Designing an antibody against a Pseudonocardia YciI family protein

The target was a YciI family protein from Pseudonocardia, possibly a single domain of it: MEFVLTIVGDDDAYRALDEETGKEMYAGHIAFMDEAKAAGVAIPYSAELAPPSTARTLGADGTVTDGPFAETKEQLGGFYVLEVGTIDEAVEWARKIPLLPSDRIEVRPAK

The starting design was an antibody Fv with heavy and light variable domains: VH: QVQLQESGPGLVAPSQSLSITCTVSGFSLRKNDVNWVRQPPGKGLEWLGMIFSSGYTSYNSALKSRLSISKDNSKSQVFLKMNSLHTDDTARYYCARQTVVGMDYWGQGTTLTVSS VL: DIVLTQSPASLSASVGETVTITCRASGNIYRLLAWYQQKQGKSPQLLVYSASKLADGVPSRFSGSGSGTQYSLKINSLQPEDFGSYYCQHSRGSPYTFGGGTKLEIK

Modelled complex:
Amino acid sequence: MEFVLTIVGDDDAYRALDEETGKEMYAGHIAFMDEAKAAGVAIPYSAELAPPSTARTLGADGTVTDGPFAETKEQLGGFYVLEVGTIDEAVEWARKIPLLPSDRIEVRPAK
Amino acid sequence: QVQLQESGPGLVAPSQSLSITCTVSGFSLRKNDVNWVRQPPGKGLEWLGMIFSSGYTSYNSALKSRLSISKDNSKSQVFLKMNSLHTDDTARYYCARQTVVGMDYWGQGTTLTVSS
Amino acid sequence: DIVLTQSPASLSASVGETVTITCRASGNIYRLLAWYQQKQGKSPQLLVYSASKLADGVPSRFSGSGSGTQYSLKINSLQPEDFGSYYCQHSRGSPYTFGGGTKLEIK
Repeated sequence: MEFVLTIVGDDDAYRALDEETGKEMYAGHIAFMDEAKAAGVAIPYSAELAPPSTARTLGADGTVTDGPFAETKEQLGGFYVLEVGTIDEAVEWARKIPLLPSDRIEVRPAK
Repeated sequence: QVQLQESGPGLVAPSQSLSITCTVSGFSLRKNDVNWVRQPPGKGLEWLGMIFSSGYTSYNSALKSRLSISKDNSKSQVFLKMNSLHTDDTARYYCARQTVVGMDYWGQGTTLTVSS
Repeated sequence: DIVLTQSPASLSASVGETVTITCRASGNIYRLLAWYQQKQGKSPQLLVYSASKLADGVPSRFSGSGSGTQYSLKINSLQPEDFGSYYCQHSRGSPYTFGGGTKLEIK
């Protein structure tokens, strides 16, 4: 069963991160993916997104506006698609992902 | 100038509820996260929980069933509520602003005594 | 929950000495570690964030280091105002936790 792990956080906080800590965080994401592979847990897709300022939003009326849909501090920063048996297993894997204080991970099953 | 100030009841009986208010100035609760931390007399610091700028909350695992954190962005206030007080809840209670890593501004704290 | 083990629990030193306080995490905290100083009767003050960055106004005799699960705070040439309690704290996902503290006393 596939679960989407959505990382939501403050892009400004992420940008303010010093270089050394940023490299550690990135290495932690790589380590998460390596650990999943070693355990036979598939990650069919994942992405780190560009800053929210690069987004464009298409409305139901067909209009396109610059910026993300939500006008909040916390924005979608990236995601993983994870293949495990249950949502509890997916949550346990999500705990391994390094997060800044402003980050959260929402775990939802795919249909 | 960034400031946080806690205010609370001072003395409360066991089994009652605690309500402490953190009033902030010099920054927006719409853009900043705030932590609650306590310190029993002569002991170390214990993280209680936090409220994110979005209103999402996170709590100390051992205290989660008794804690509630909320805020009013327009009044620049963060609220801590704790039910079913014990004498062990006697402590100095702080609110503190979260920065990227760490808590950069702290209130002076308010003392809660739980006693019959 | 990540547990921070801080050592020593207490330390006596003289003005002018150099001391090191350690903080060991039960899991990788990716340099998401802060150090605080608390003088008796006062609120904690941030000294170090992101393991090694000094907060504004903190003297250069303080330095933090470490990565992964092992971190330390070093205080060179102790001054009278440096005596008090020191705490490490991680921000790698909630819940956050503090170390047990180190009380630094004048010898």

Numbering runs sequentially along each chain rather than following an antibody scheme. Binder residues are marked heavy or light, and all others belong to the target.

The site included a helical surface bearing A13, E20, T21, E24 and M25, a loop running from I97 to S102, and a polar patch formed by K73, E74 and the strand residue R104. The light chain lay mainly against the helical surface, the heavy chain faced the polar patch, and both reached P101. All structures and effects described here came from computer prediction of the interface, with nothing measured. Each candidate was built on, and compared with, the best design up to that point, called the working design.

The first candidate carried heavy F52Q/V100I. The phenylalanine in CDR-H2 had rested against S102, and the valine in CDR-H3 against A13. The pair was expected to help, and it became the working design. Heavy Q52 formed hydrogen bonds with R104 and the backbone of P101, while heavy I100 lay against A16. An amide can satisfy polar partners that a phenyl ring cannot, which plausibly mattered, although neither mutation was tried alone.

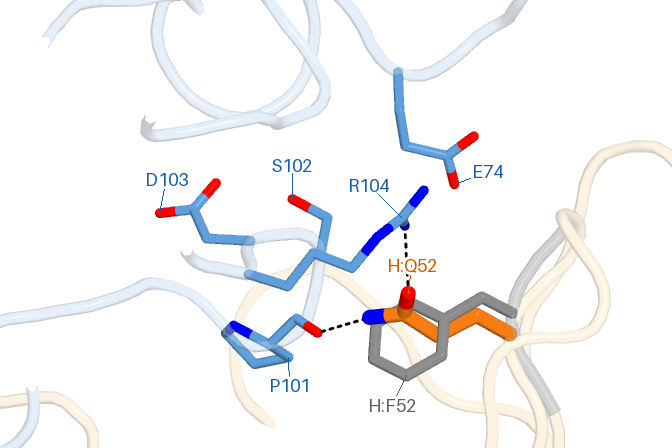
Heavy F52Q is shown near E74, P101, S102 and R104, with the old side chain in gray, the new one in orange and target residues in blue. Dashes in these pictures mark polar contacts in a single prediction; the text goes by what most predictions agree on, which may be fewer bonds.

Light Y96L changed a CDR-L3 tyrosine that leaned on P101. The modelled interaction got stronger, and the mutation was kept. The leucine only grazed P101, so its own contact did not explain the gain. Nearby, heavy Q52 moved its backbone hydrogen bond from P101 to S102, and light Y30 reached M25. The smaller side chain may have let the surrounding loops settle against the target.

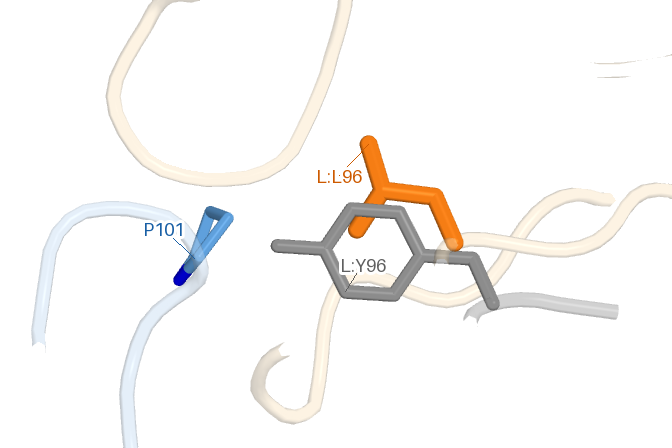
Light Y96L is shown beside P101.

Light N28H altered a CDR-L1 residue in marginal contact with E24. The candidate performed about the same in silico, and the working design stayed as it was. Histidine made equally little contact, suggesting that this position lay too far out on the rim for the exchange to matter.

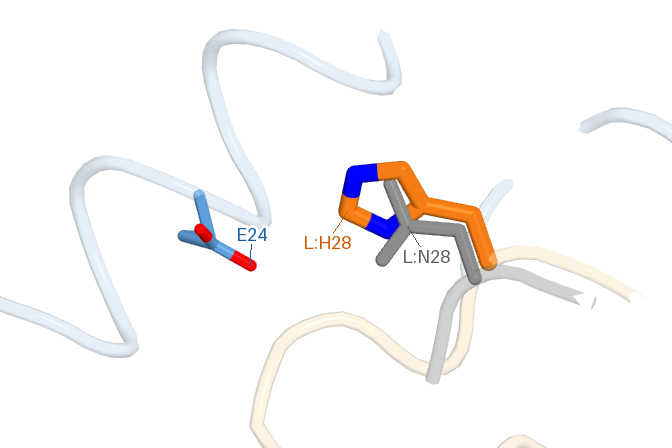
Light N28H is shown near E24.

Heavy M50I replaced a CDR-H2 methionine that just reached P101. This was expected to be a weaker binder and was set aside. Isoleucine had no consistent contact with the target. Methionine is long and flexible, and the shorter, branched replacement probably could not span the distance to the proline.

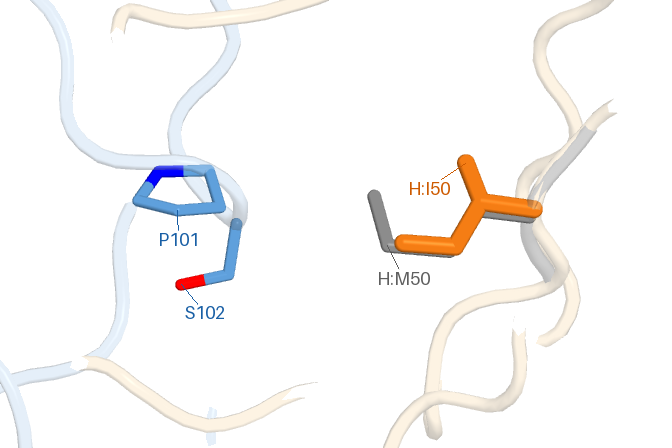
Heavy M50I is shown near P101 and S102.

Light Y30V exchanged a CDR-L1 tyrosine whose ring lay across E24, M25, G28 and P98. The modelled interaction weakened, so the tyrosine stayed. Valine held on to E24 and M25 but lost G28 and P98, and a new contact between light R92 and P98 did not make up for it. Glycine leaves a hollow on a helix surface, and a large flat ring seemed well suited to covering it while reaching the neighboring loop.

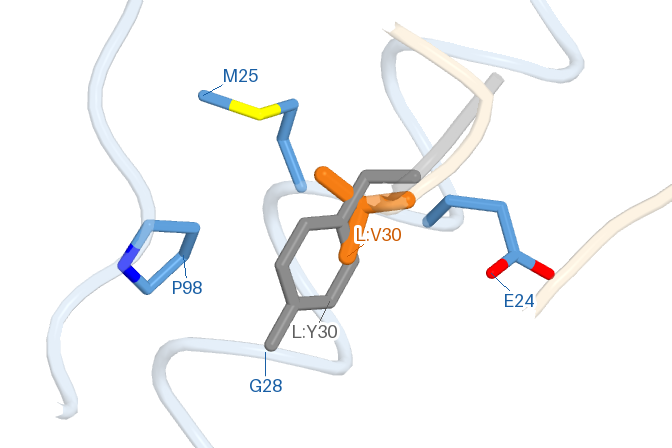
Light Y30V is shown with E24, M25, G28 and P98.

Light R31N/S91D came next. The CDR-L1 arginine had run along E20, T21 and E24, making a salt bridge to E20 and a hydrogen bond to T21, while the CDR-L3 serine touched P101. The candidate underperformed in silico and was dropped. Asparagine retained only the T21 contact, and aspartate still sat against P101. Either the lost salt bridge or a charge beside the nonpolar proline could have been responsible.

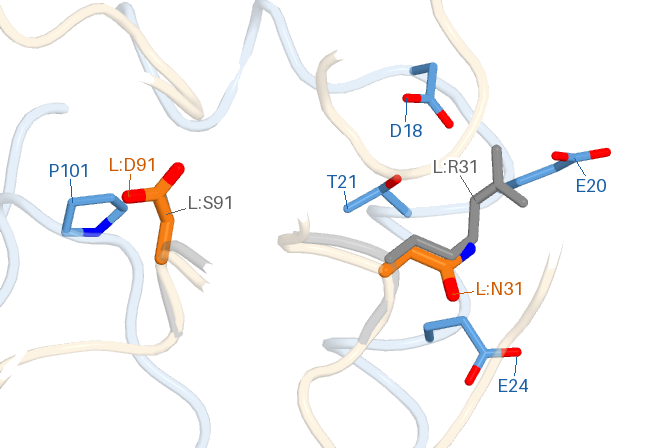
Light R31N/S91D is shown with E20, T21, E24 and P101.

Heavy D33Y/I100V changed CDR-H1 and returned the CDR-H3 position to valine. The aspartate had formed a salt bridge with K73 but also sat near the like charge of E74, and the isoleucine had touched A13 and A16. The result was expected to be a stronger binder and became the working design. Heavy Y33 made hydrogen bonds to D10 and E74 and lay against E74 and S102, while heavy V100 nestled among A13, L17 and L100. Light S50 also gained a hydrogen bond to D18. Trading charge repulsion for hydrogen bonds was a likely benefit, but the valine may have contributed too.

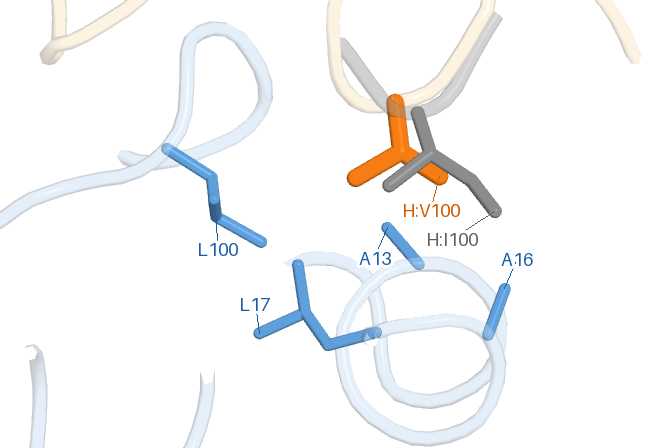
Heavy I100V is shown among A13, A16, L17 and L100.

In heavy K31F/S54T, the CDR-H1 lysine had only brushed K73, whereas the CDR-H2 serine had touched T72 and formed a hydrogen bond with E74. The combination was expected to hurt and was not kept. Phenylalanine added no real contact. Threonine stayed against T72 without the bond to E74, and heavy Q52 lost both its contact with E74 and its bond to R104. The added methyl group may have disturbed this polar network, though its effect was not separated from that of the phenylalanine.

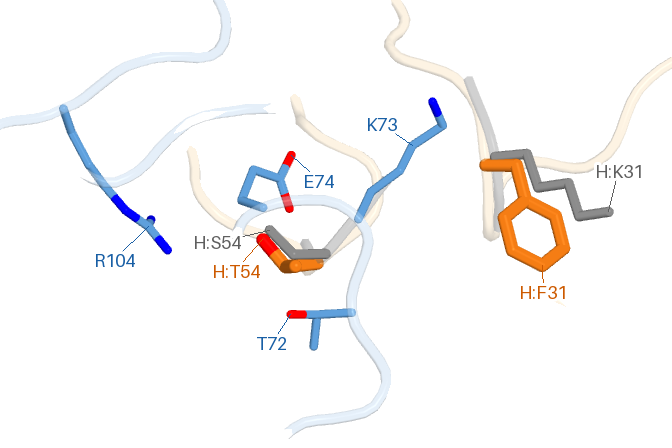
Heavy S54T and K31F are shown near T72, K73, E74 and R104.

Light L32W/S91P replaced the CDR-L1 leucine seated among T21, M25 and L100, together with the serine against P101. The modelled interaction became much weaker, and the candidate was discarded. The prediction gave no reliable placement on the target, so new contacts could not be read. Tryptophan may have overfilled the leucine's space, or proline may have distorted CDR-L3.

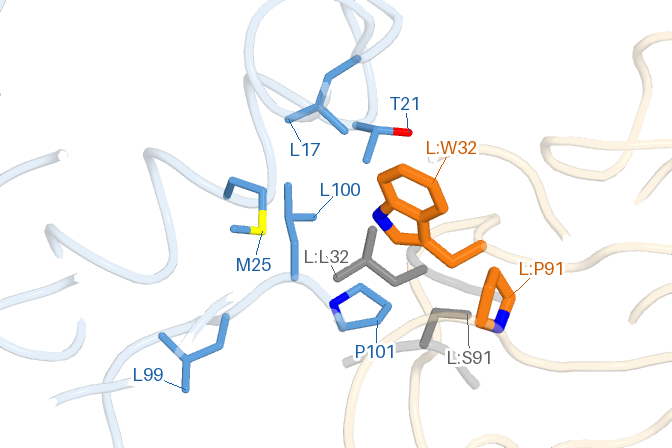
Light L32W/S91P is shown with T21, M25, L100 and P101.

Light L32D changed that same leucine alone, again at its contact with T21, M25 and L100. It was expected to be a far weaker binder, and leucine was retained. Here too the binding arrangement was uncertain. Burying a carboxylate among largely nonpolar groups is costly because it gives up water without gaining partners. Both candidates at this position were consistent with a need for a hydrophobic side chain of moderate size.

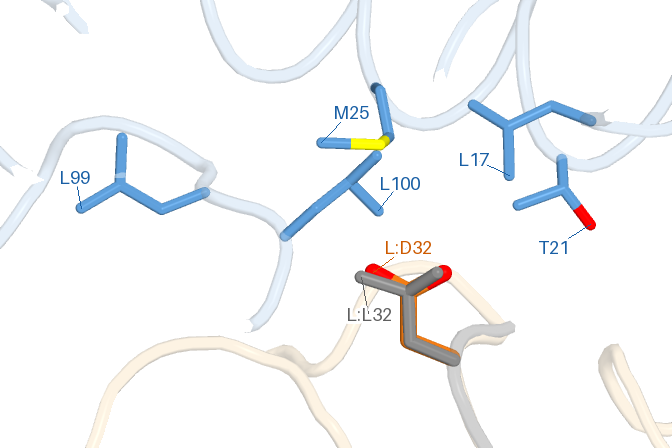
Light L32D, laid onto the earlier design's pose, is shown with L17, T21, M25, L99 and L100.

Heavy Y56I replaced a CDR-H2 tyrosine resting against R104. The modelled interaction was essentially unchanged, and the mutation was not adopted. Isoleucine only skimmed E74 and R104. Heavy Y33 and Q52 lost contacts with E74, while the backbone of heavy K31 gained a hydrogen bond to K73. The ring's contact with the arginine appeared dispensable.

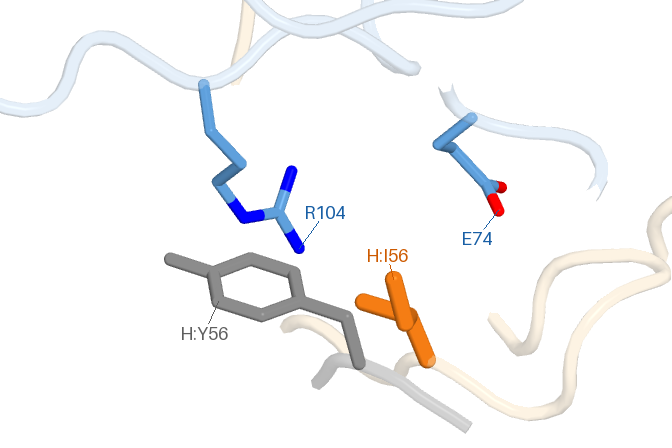
Heavy Y56I is shown near E74 and R104.

Heavy Y56D put a negative charge in place of the same ring beside R104. It was expected neither to help nor to hurt, so tyrosine remained. Aspartate formed a salt bridge with R104, but heavy Q52 lost its bonds to R104 and the P101 backbone, and light R92 lost its bond to the K96 backbone. The gain and losses may have cancelled, a reminder to judge a new salt bridge along with whatever it displaces.

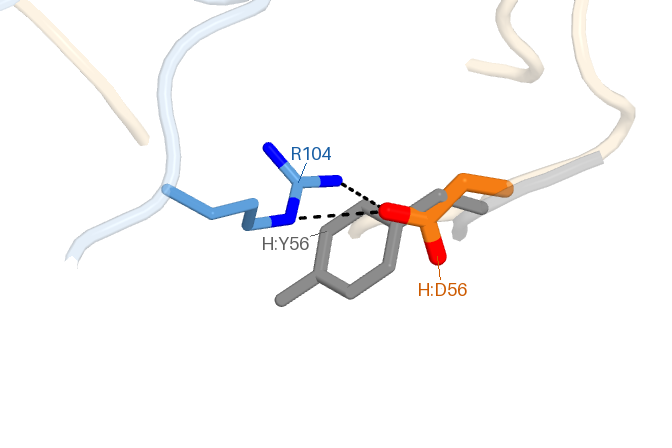
Heavy Y56D is shown beside R104.

Light G93D altered a CDR-L3 glycine whose main chain formed a hydrogen bond with that of L99. The candidate was expected to bind more weakly and was left behind. Aspartate made no lasting target contact, and light L32 and L96 lost touch with T21 and P101 respectively, although light R31 regained a bond to T21. Glycine probably allowed a close approach or a backbone shape that aspartate could not match.

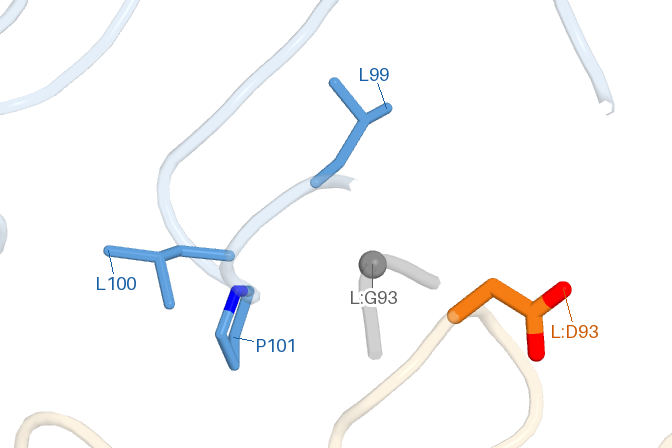
Light G93D is shown with L99, L100 and P101.

Heavy K31D reversed the charge of the CDR-H1 lysine that lay at the edge of K73. It outperformed the working design in silico and took its place. The aspartate also made little contact, so direct interactions did not account for the result. Charges act over a distance, however, and replacing a positive group with a negative one near K73 may have turned repulsion into attraction.

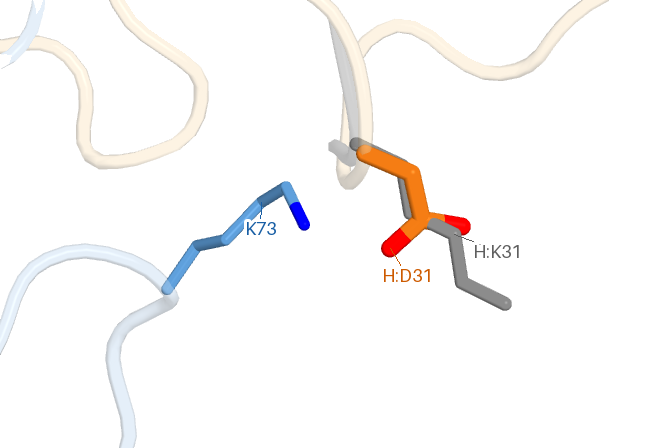
Heavy K31D is shown near K73.

Heavy Y33D/Q52K changed the tyrosine that bonded to D10 and E74 and the glutamine that bonded to R104 and the P101 backbone. Both had also touched E74 and S102. The pair was expected to hurt badly and was rejected. Heavy D33 scarcely reached S102. Heavy K52 kept the P101 bond and the S102 contact but lost E74 and R104, and heavy M50, S53 and S54 slipped from P101, K73 and T72. Aspartate near the acidic residues and lysine near R104 may both have met repulsion, and their shares could not be separated.

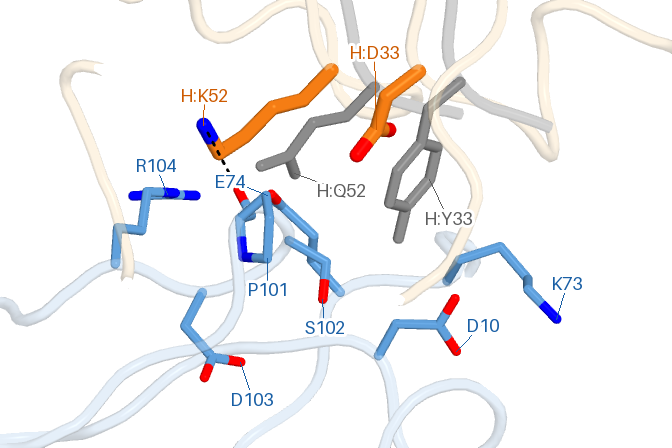
Heavy Q52K and Y33D are shown with D10, E74, P101, S102 and R104.

Heavy V101T changed a CDR-H3 valine in faint contact with L17. The candidate did about as well in silico, and valine was kept. Threonine, which has nearly the same shape, touched L17 just as lightly. Light K53 lost a salt bridge to E20 with no evident cost. This peripheral position seemed to tolerate a hydroxyl group.

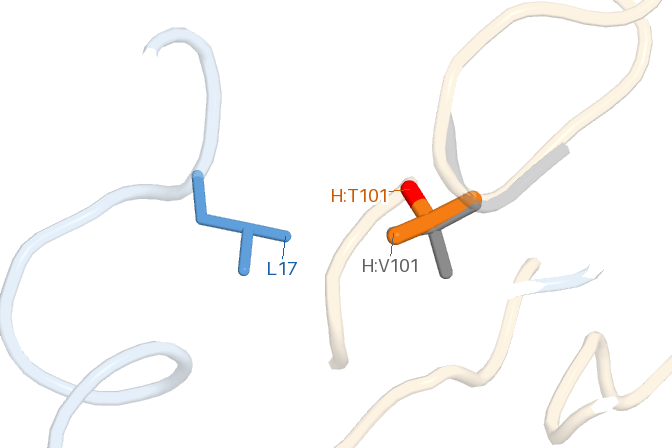
Heavy V101T is shown near L17.

The best design overall carried heavy K31D/D33Y/F52Q and light Y96L, with heavy position 100 back at its original valine. It was expected to be a far stronger binder than the start, and its interface was predicted with confidence.

Its sequence was: VH: QVQLQESGPGLVAPSQSLSITCTVSGFSLRDNYVNWVRQPPGKGLEWLGMIQSSGYTSYNSALKSRLSISKDNSKSQVFLKMNSLHTDDTARYYCARQTVVGMDYWGQGTTLTVSS VL: DIVLTQSPASLSASVGETVTITCRASGNIYRLLAWYQQKQGKSPQLLVYSASKLADGVPSRFSGSGSGTQYSLKINSLQPEDFGSYYCQHSRGSPLTFGGGTKLEIK

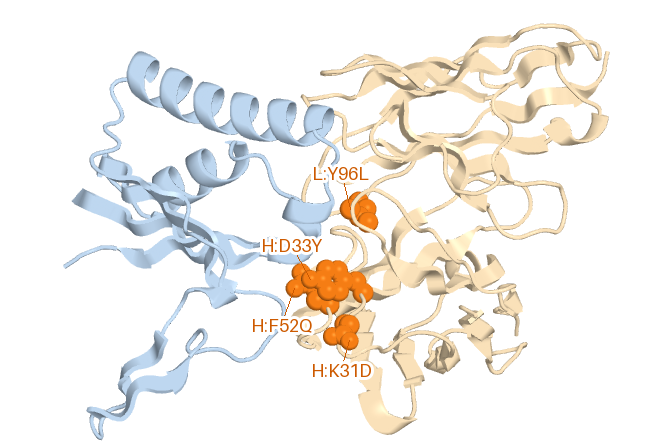
The whole final complex is shown with the target in pale blue, the binder in pale orange and the side chains that differ from the start as orange spheres.

On the heavy chain, the predictions favored neutral hydrogen-bonding side chains facing D10, E74, S102 and R104: tyrosine at 33, glutamine at 52 and serine at 54, although each was assessed only alongside another mutation. They also favored aspartate over lysine at 31 near K73 and a long methionine at 50 reaching P101. Valine at 100 fitted the nonpolar patch of A13, L17 and L100.

On the light chain, they favored an aromatic ring at 30 over G28 and P98, leucine at 32 against M25 and L100, glycine at 93 beside the L99 backbone, and leucine over tyrosine at 96. Arginine at 31 facing E20 and serine at 91 against P101 appeared worth keeping, on evidence from paired mutations. Light 28 and heavy 56 and 101 tolerated the substitutions tried.

The predictions argued most strongly against a charge at light 32, tryptophan there combined with proline at light 91, and aspartate at heavy 33 combined with lysine at heavy 52. They also disfavored shortening light 30 or heavy 50, and putting aspartate in place of the glycine at light 93.